Client: The binder covers a surface of helices, strands and loops on PTS sugar transporter subunit IIA, from a Gammaproteobacteria bacterium. What holds it there?

Target sequence: MDVAKLLKPDSVHCGLSARSKKHALELLSQALAASSEAANAEEILEGLIQRERLGCTGLGRSVAMPHTRLSGLDQSIGAFLRLDDAVDFDSVDGAPVDLLFGLLVPEDCDDDQIREVRELIERLGDSALQQQLHQAEEPAQLYELLTESLTIIHKTSRA

Starting minibinder: SNPGYIRFLLVLSAHQLKVLIEALEQKIKDAEEDGDDDKKKRAEAKLAIAKKMRAMVLRRLEQ

Co-folded model of the target and the binder:
């Protein structure tokens, strides 16, 4: 499955400033709402906060994947932010986060959607990709890195 | 709750356990360099548990 189905070029942002985990989730909810007709930013933010209370969504090092279920979706919808300064995200490795891939998830996920999410999680958790995402200078480069299909996907355990 | 969402959460958990395993492996390396045998043994015990938990999560995902 192609990450480009989850993420539009206009859903990728950098140069943002957040002072806290909650502020980062507020920024992310606004980006997700702009990419979706199914929910407003307030509804999305509430879902993101409630999900975080169940356990952190950090993927290690500098990246997190905040997410929430949303009724009425056929496919997951994503947005990506790079923050100028990392924030504490309660990650298992204690690392602060400045890379956020937000995700609106259908209530009913089939096996193909679960496989796609597994692949996305493994890509976002890869330290080489995270390093490239930090080195990118503009949103178009971030989008290209996130939607690139070959090298990082082959690291999955599908074989 | 929803079986598909449960599988999504298991995928996330498997990955977070991988991150924890890597952090514990680094702690073991640091404890060896410091000559701290107690810290090393505690980290090794936690590492064994984390590896077992991740194996269980991965098996459940294959069902």
């Amino acid at each position: 499955m192609d990450v480009a189905k989850l993420l539009k070029p206009d859903s990728v942002h950098c140069g943002l400033s957040a002072r806290s985990k909650k502020h980062a989730l507020e920024l992310l909810s606004q980006a997700l709402a702009a990419s979706s007709e199914a929910a407003n930013a307030e509804e999305i933010l509430e879902g993101l906060i409630q999900r975080e209370r169940l356990g952190c969504t950090g993927l290690g090092r500098s990246v997190a994947m905040p997410h929430t279920r949303l009724s009425g979706l056929d496919q997951s919808i994503g947005a990506f932010l790079r923050l100028d300064d990392a924030v504490d995200f309660d990650s298992v490795d204690g690392a602060p986060v400045d890379l956020l891939f937000g995700l609106l998830v259908p209530e009913d996920c089939d096996d193909d959607q679960i496989r796609e999410v597994r692949e996305l999680i493994e890509r976002l958790g890869d330290s080489a990709l995270q390093q490239q995402l930090h080195q990118a200078e503009e949103p178009a480069q971030l989008y290209e890195l996130l939607t690139e299909s070959l090298t990082i996907i082959h690291k999955t355990s599908r074989a | 709750s929803n079986p598909g969402y449960i599988r999504f959460l298991l995928v996330l958990s498997a990955h977070q356990l991988k991150v924890l395993i890597e952090a514990l492996e680094q702690k073991i390396k640091d404890a060896e360099e410091d000559g701290d045998d107690d810290k090393k043994k505690r980290a090794e015990a936690k590492l064994a548990i984390a590896k077992k938990m991740r194996a269980m999560v991965l098996r459940r995902l294959e069902q």

Consultant: Mostly the first of its two helices. Binder Phe8 and Leu12 meet a largely hydrophobic target patch including Val105, Val117 and Ile121, while binder His15 and Gln16 hydrogen-bond to a target loop's backbone. All structures and outcomes here are computed, not measured, with each effect resting on a prediction model's interface score. The best design so far is the reference, and substitutions always refer to the binder.

Client: What does L61E do?

Consultant: It is expected to hurt badly. Leu61, on the second helix, only grazes target Arg118, and with glutamate the binder cannot be placed reliably. That marginal contact does not explain the loss.

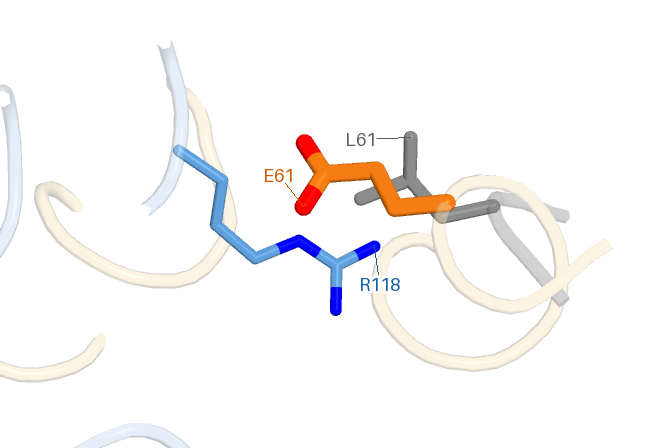
L61E near target Arg118, overlaid on the earlier pose, with the old side chain gray, the new one orange and target residues blue. Throughout, dashed lines are the polar contacts of just the one model drawn; the text goes by what most predictions agree on, which may be fewer bonds.

Client: And Q16T?

Consultant: Predicted binding is about unchanged. Gln16 hydrogen-bonds to the backbone of target Cys56 and Gly58, whereas the shorter threonine rests against target Val92. One contact may offset the other. Gln16 stays.

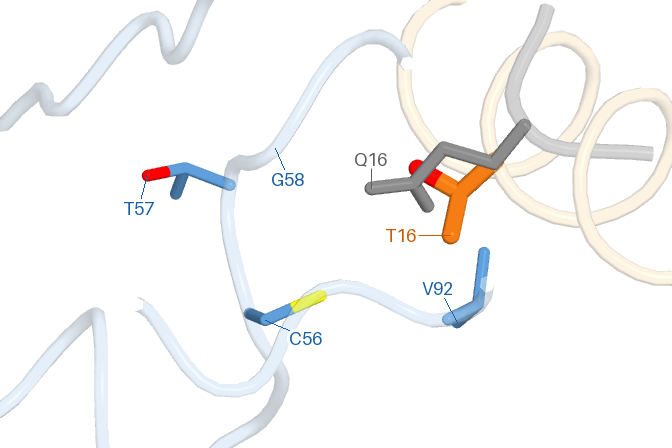
Q16T with target Cys56, Gly58 and Val92.

Client: How does H15S+K18E+K46D compare?

Consultant: It is level by the score, so it is not adopted. Serine gives up His15's hydrogen bond and packing with target Leu59 and only brushes target Ile121. Positions 18 and 46 make no lasting contact. Possibly in compensation, binder Leu12 and Gln16 reach Leu59, and binder Glu22 pairs with target Arg61.

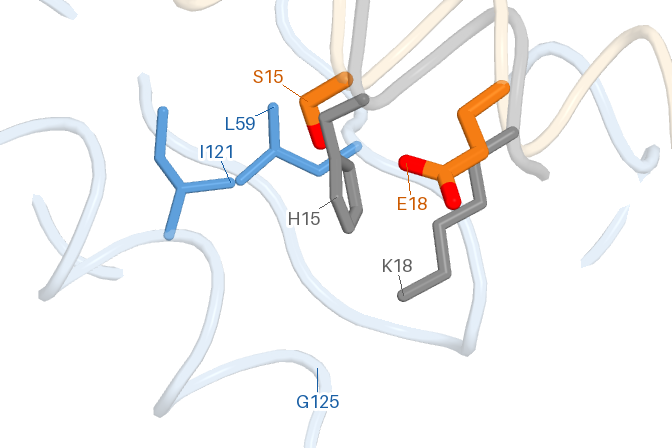
H15S and K18E with target Leu59, Ile121 and Gly125.

Client: What about S1V+F8Y+V11D+L12R?

Consultant: This candidate is a far poorer predicted binder, with no dependable placement. Ser1 is away from the interface, but Phe8, Val11 and Leu12 cover target Val117, Arg118 and Ile121, respectively. Burying new charges and a hydroxyl is plausibly costly, though no single substitution can be blamed.

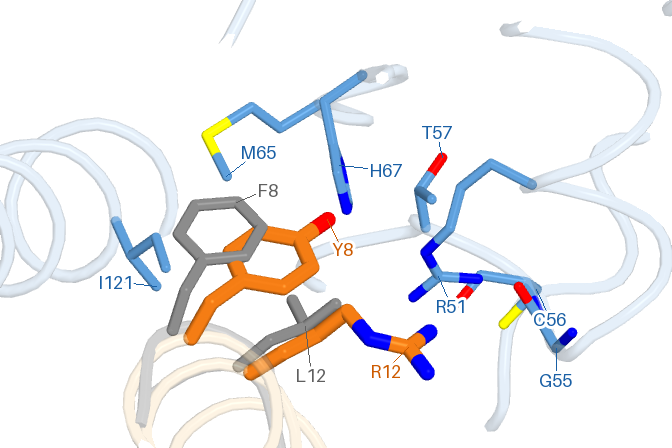
L12R and F8Y overlaid on the earlier pose, with target Met65, His67 and Ile121.

Client: And F8R alone?

Consultant: It is inferior by the score. Phe8 nestles among target His67, Leu103, Val105 and Val117. Arginine turns instead to a salt bridge with target Asp111 and a hydrogen bond to target Cys109's backbone. The binder shifts, and its Val11 and Leu12 lose their original partners. I infer that the new polar bonds cannot replace hydrophobic filling.

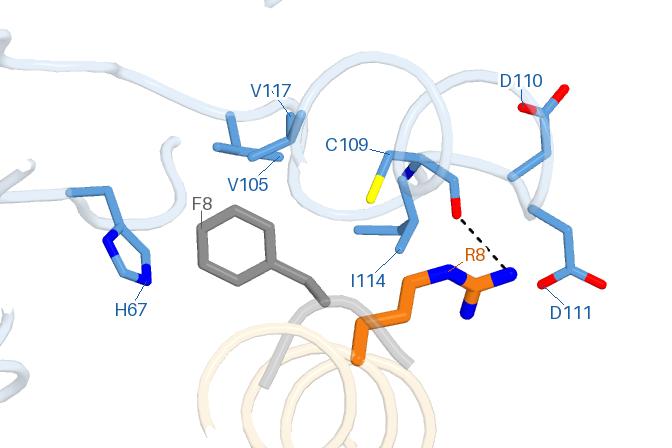
F8R with target His67, Val105, Cys109, Asp111 and Val117.

Client: What happens with R7L+F8N+L61Q?

Consultant: These are expected to hurt greatly, and no trustworthy complex emerges. Leucine removes Arg7's charge near target Arg118, while asparagine puts a small polar group in Phe8's hydrophobic site. The latter is a suspect, but so is replacing Leu61 again.

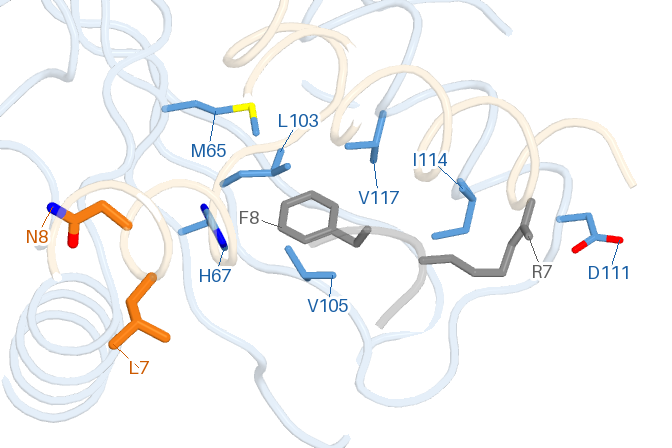
F8N and R7L overlaid on the earlier pose, with target Val105, Ile114 and Val117.

Client: What does G4S bring?

Consultant: It is expected to help, and it becomes the reference. Gly4, early in the first helix, hardly reaches target Cys109 and Ile114. Serine fits against target Cys109, Asp110 and Asp111, hydrogen-bonding to Asp111's backbone and side chain. Binder Asn2 also gains a bond to Cys109's backbone. A small hydroxyl seems well matched to this polar edge.

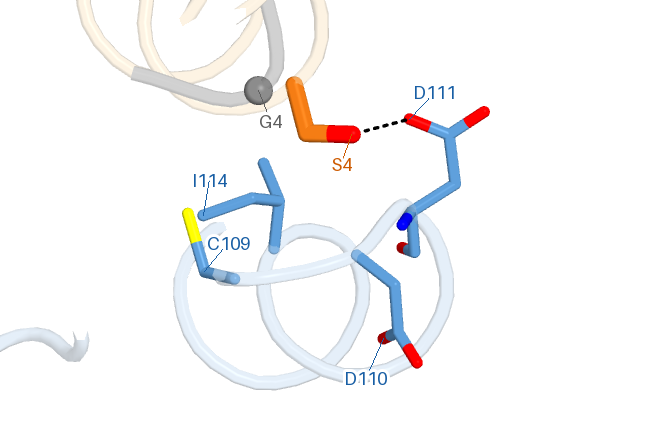
G4S with target Cys109, Asp110, Asp111 and Ile114.

Client: On that reference, how is P3N+L12M+K39E?

Consultant: It is a poorer predicted binder. Positions 3 and 39 stay clear of the target, and methionine extends Leu12's contact with target Ile121 to Leu59 and Met65. However, binder Asn2 trades its bonds to the backbone of target Glu107 and Cys109 for one to Arg69. That rearrangement may matter, but the cause is not isolated.

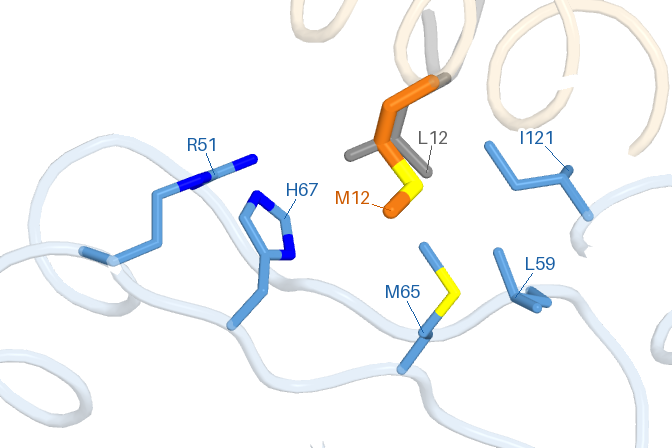
L12M with target Leu59, Met65 and Ile121.

Client: And S4G+L12M+K46R+R54Y?

Consultant: By the score, this candidate is inferior. Returning to glycine removes Ser4's bonds to target Asp111, a likely contributor given G4S alone. Met12 meets target Leu59 and Met65 but leaves Ile121, and binder positions 46 and 54 remain outside the interface.

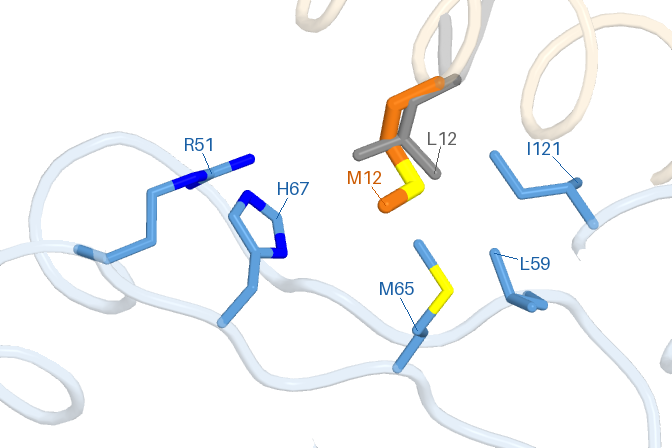
L12M with target Leu59, Met65, His67 and Ile121.

Client: Where does R7H+F8I+L9N+L12I land?

Consultant: It is expected to make little difference, so the reference holds. His7 lies against target Ile114, lacking the salt bridge that Arg7 now makes to target Asp111. Ile8 covers less than phenylalanine, touching target Val105 and Val117. Asn9 hydrogen-bonds to target Arg51 and His67, which leucine only skims, and Ile12 moves from target Ile121 to Met65 and His67. Gains and losses may cancel.

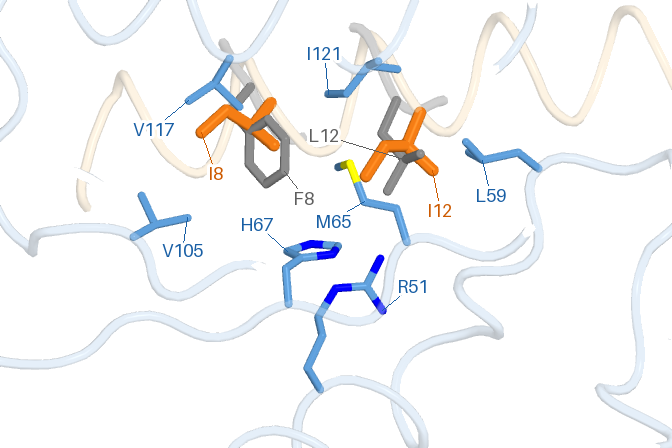
F8I and L12I with target Met65, His67, Val105, Val117 and Ile121.

Client: What about F8I+V11I+H15Y+V19I?

Consultant: That is a better predicted binder, and all four substitutions carry forward. Ile8 keeps target Val117 from phenylalanine's wider contacts, and Ile11, like valine, lies along target Arg118. Tyr15 covers target Leu59 and Ile121 without histidine's backbone bond, while Ile19 retains target Val92 and Asp93. Binder Ser4 switches its backbone partner to target Cys109. Larger side chains at 11, 15 and 19 may fit more snugly, but the credit cannot be divided.

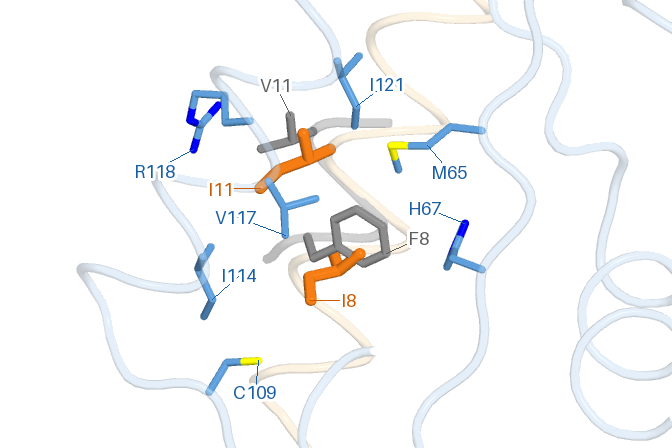
F8I and V11I with target Ile114, Val117, Arg118 and Ile121.

Client: Does L9M change anything?

Consultant: Predicted binding stays much the same. Leucine and methionine both lean on target Arg51, probably offering it similar nonpolar surface. Leu9 remains.

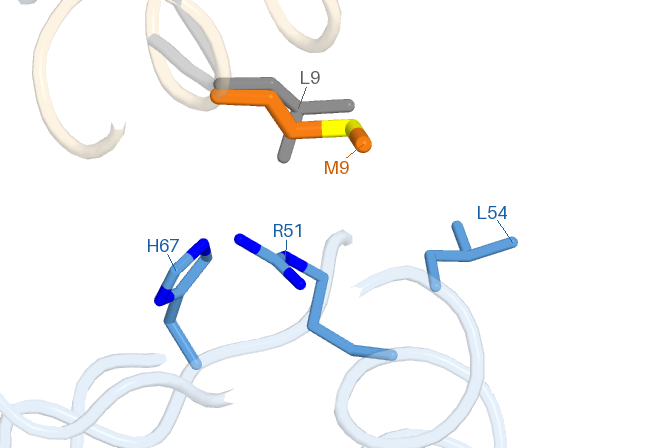
L9M with target Arg51, Leu54 and His67.

Client: And R7E+L9F+L20V?

Consultant: This candidate roughly ties by the score and is set aside. Glu7 keeps contact with target Ile114 but loses arginine's salt bridge to Asp111. Phe9 reaches target Leu54 as well as Arg51, and Val20, like leucine, touches target Val92. The salt bridge appears dispensable, at least in this combination.

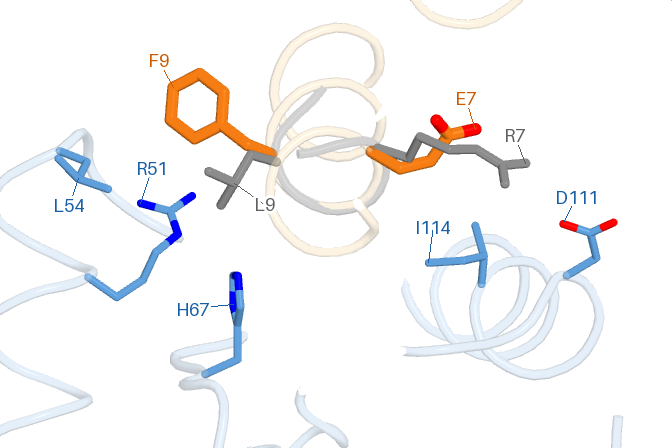
L9F and R7E with target Arg51, Leu54, Asp111 and Ile114.

Client: How does Y5F fare?

Consultant: It is expected neither to help nor to hurt. Tyr5 sits against target His67, Arg69 and Val105, while phenylalanine keeps Arg69 and moves toward target Leu54. The hydroxyl seems unnecessary, but Tyr5 stays.

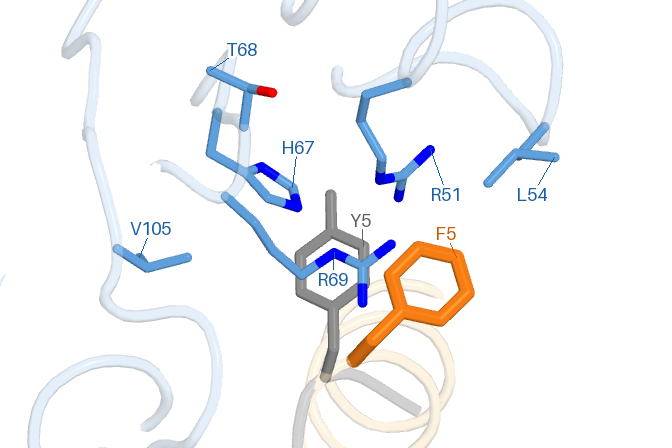
Y5F with target Leu54, His67, Arg69 and Val105.

Client: What follows from S4A+R7H+Q16E?

Consultant: It is far inferior by the score, and its position on the target is uncertain. The substitutions remove Ser4's hydroxyl, Arg7's salt bridge and Gln16's ability to donate hydrogen bonds to the target loop. Positions 7 and 16 tolerate other changes, so combined losses or the new negative charge may be responsible.

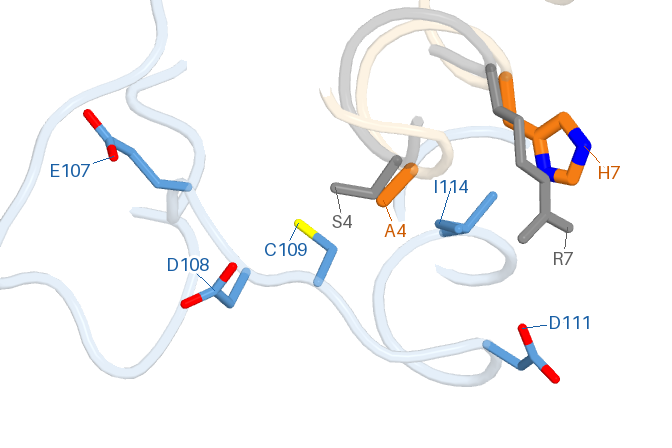
S4A and R7H overlaid on the earlier pose, with target Cys109, Asp111 and Ile114.

Client: And N2D?

Consultant: It is an about equal predicted binder, and Asn2 is retained. In the binder's opening loop, asparagine bonds to target Glu107's backbone. Aspartate forms a salt bridge with target Arg69 but sits near target Asp108, so attraction and repulsion may balance.

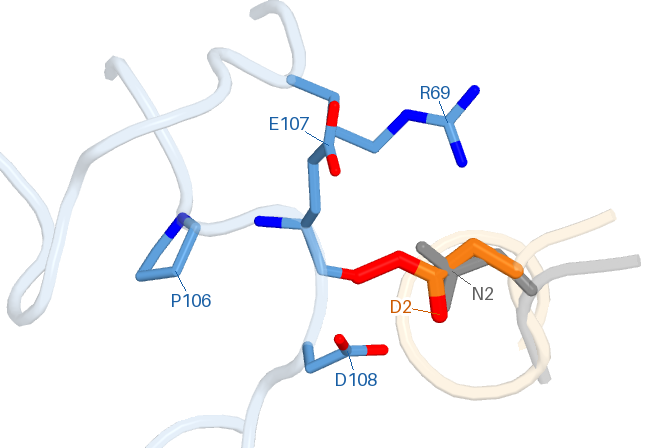
N2D with target Arg69, Glu107 and Asp108.

Client: What does L9Y+L12M+A23V do?

Consultant: Together they are expected to help, giving a new reference. Tyr9 keeps leucine's contact with target Arg51, adds target Leu54 and hydrogen-bonds to its backbone. Met12 expands from target Thr57 and Ile121 to Leu59, Met65 and His67. Val23 rests on target Asp93, which alanine scarcely reaches. Broader coverage is a plausible reason, although Met12 also appears in two poorer candidates and cannot be credited alone.

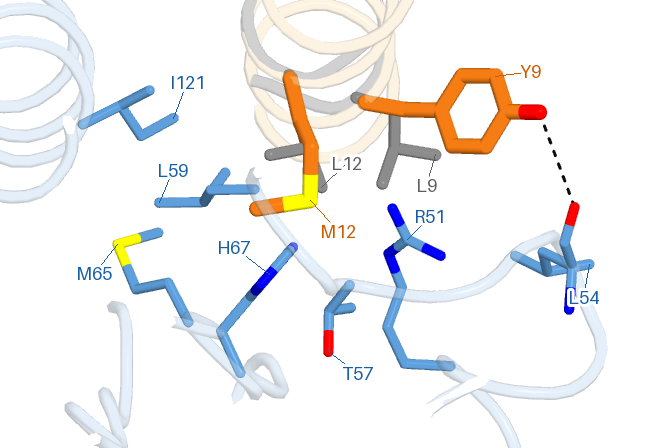
L12M and L9Y with target Arg51, Leu54, Leu59, Met65 and Ile121.

Client: And R7F+I8Q+Y15L?

Consultant: The result is a much poorer predicted binder, lacking any reliable arrangement. Phe7 cannot pair with target Asp111 as arginine does, Gln8 brings an amide to isoleucine's site among target Val105, Ile114 and Val117, and Leu15 removes the ring over target Leu59 and Ile121. Polarity at 8 fits the earlier losses, but is not isolated here.

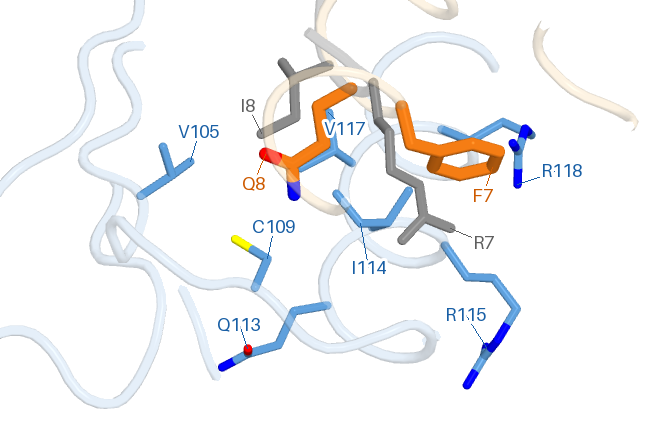
R7F and I8Q overlaid on the earlier pose, with target Val105, Ile114, Val117 and Arg118.

Client: Which design is best overall?

Consultant: The one carrying G4S+F8I+L9Y+V11I+L12M+H15Y+V19I+A23V. It is a far better predicted binder than the start, and its interface is modelled with confidence.

Final sequence: SNPSYIRIYLIMSAYQLKILIEVLEQKIKDAEEDGDDDKKKRAEAKLAIAKKMRAMVLRRLEQ

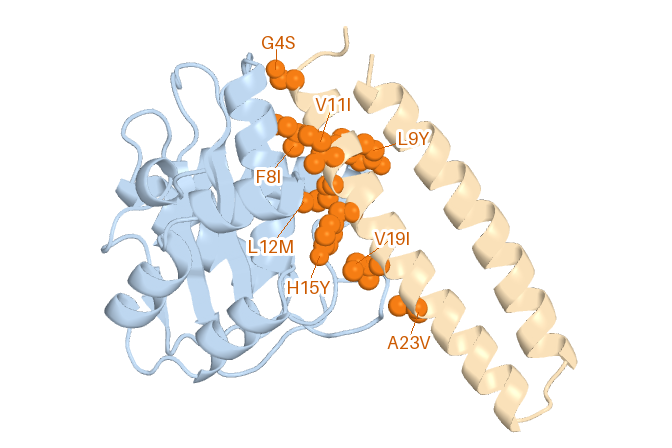
The final complex, with the target pale blue, the binder pale orange and side chains that differ from the start as orange spheres.

Client: So what does this target want?

Consultant: The predictions favor one helix with a hydrophobic center. Binder position 8 suits isoleucine or phenylalanine against target Val105 and Val117, and position 12 suits a nonpolar chain near target Met65 and Ile121. Around them, the favored combinations put tyrosine at 9 by target Arg51 and Leu54, tyrosine at 15 over Leu59, and branched hydrophobic residues at 11, 19 and 23 against target Arg118, Val92 and Asp93.

At the polar edge, serine at 4 has the clearest individual support, bonding to the target near Cys109. Gln16 bonds to the Cys56 and Gly58 backbone, though threonine serves about as well, and binder positions 2, 5 and 7 allow some variation.

The predictions argue against polar or charged residues at binder position 8, a return to glycine at 4, and glutamate at 61. Charges at 11 and 12 are also suspect, although they appear only in combination.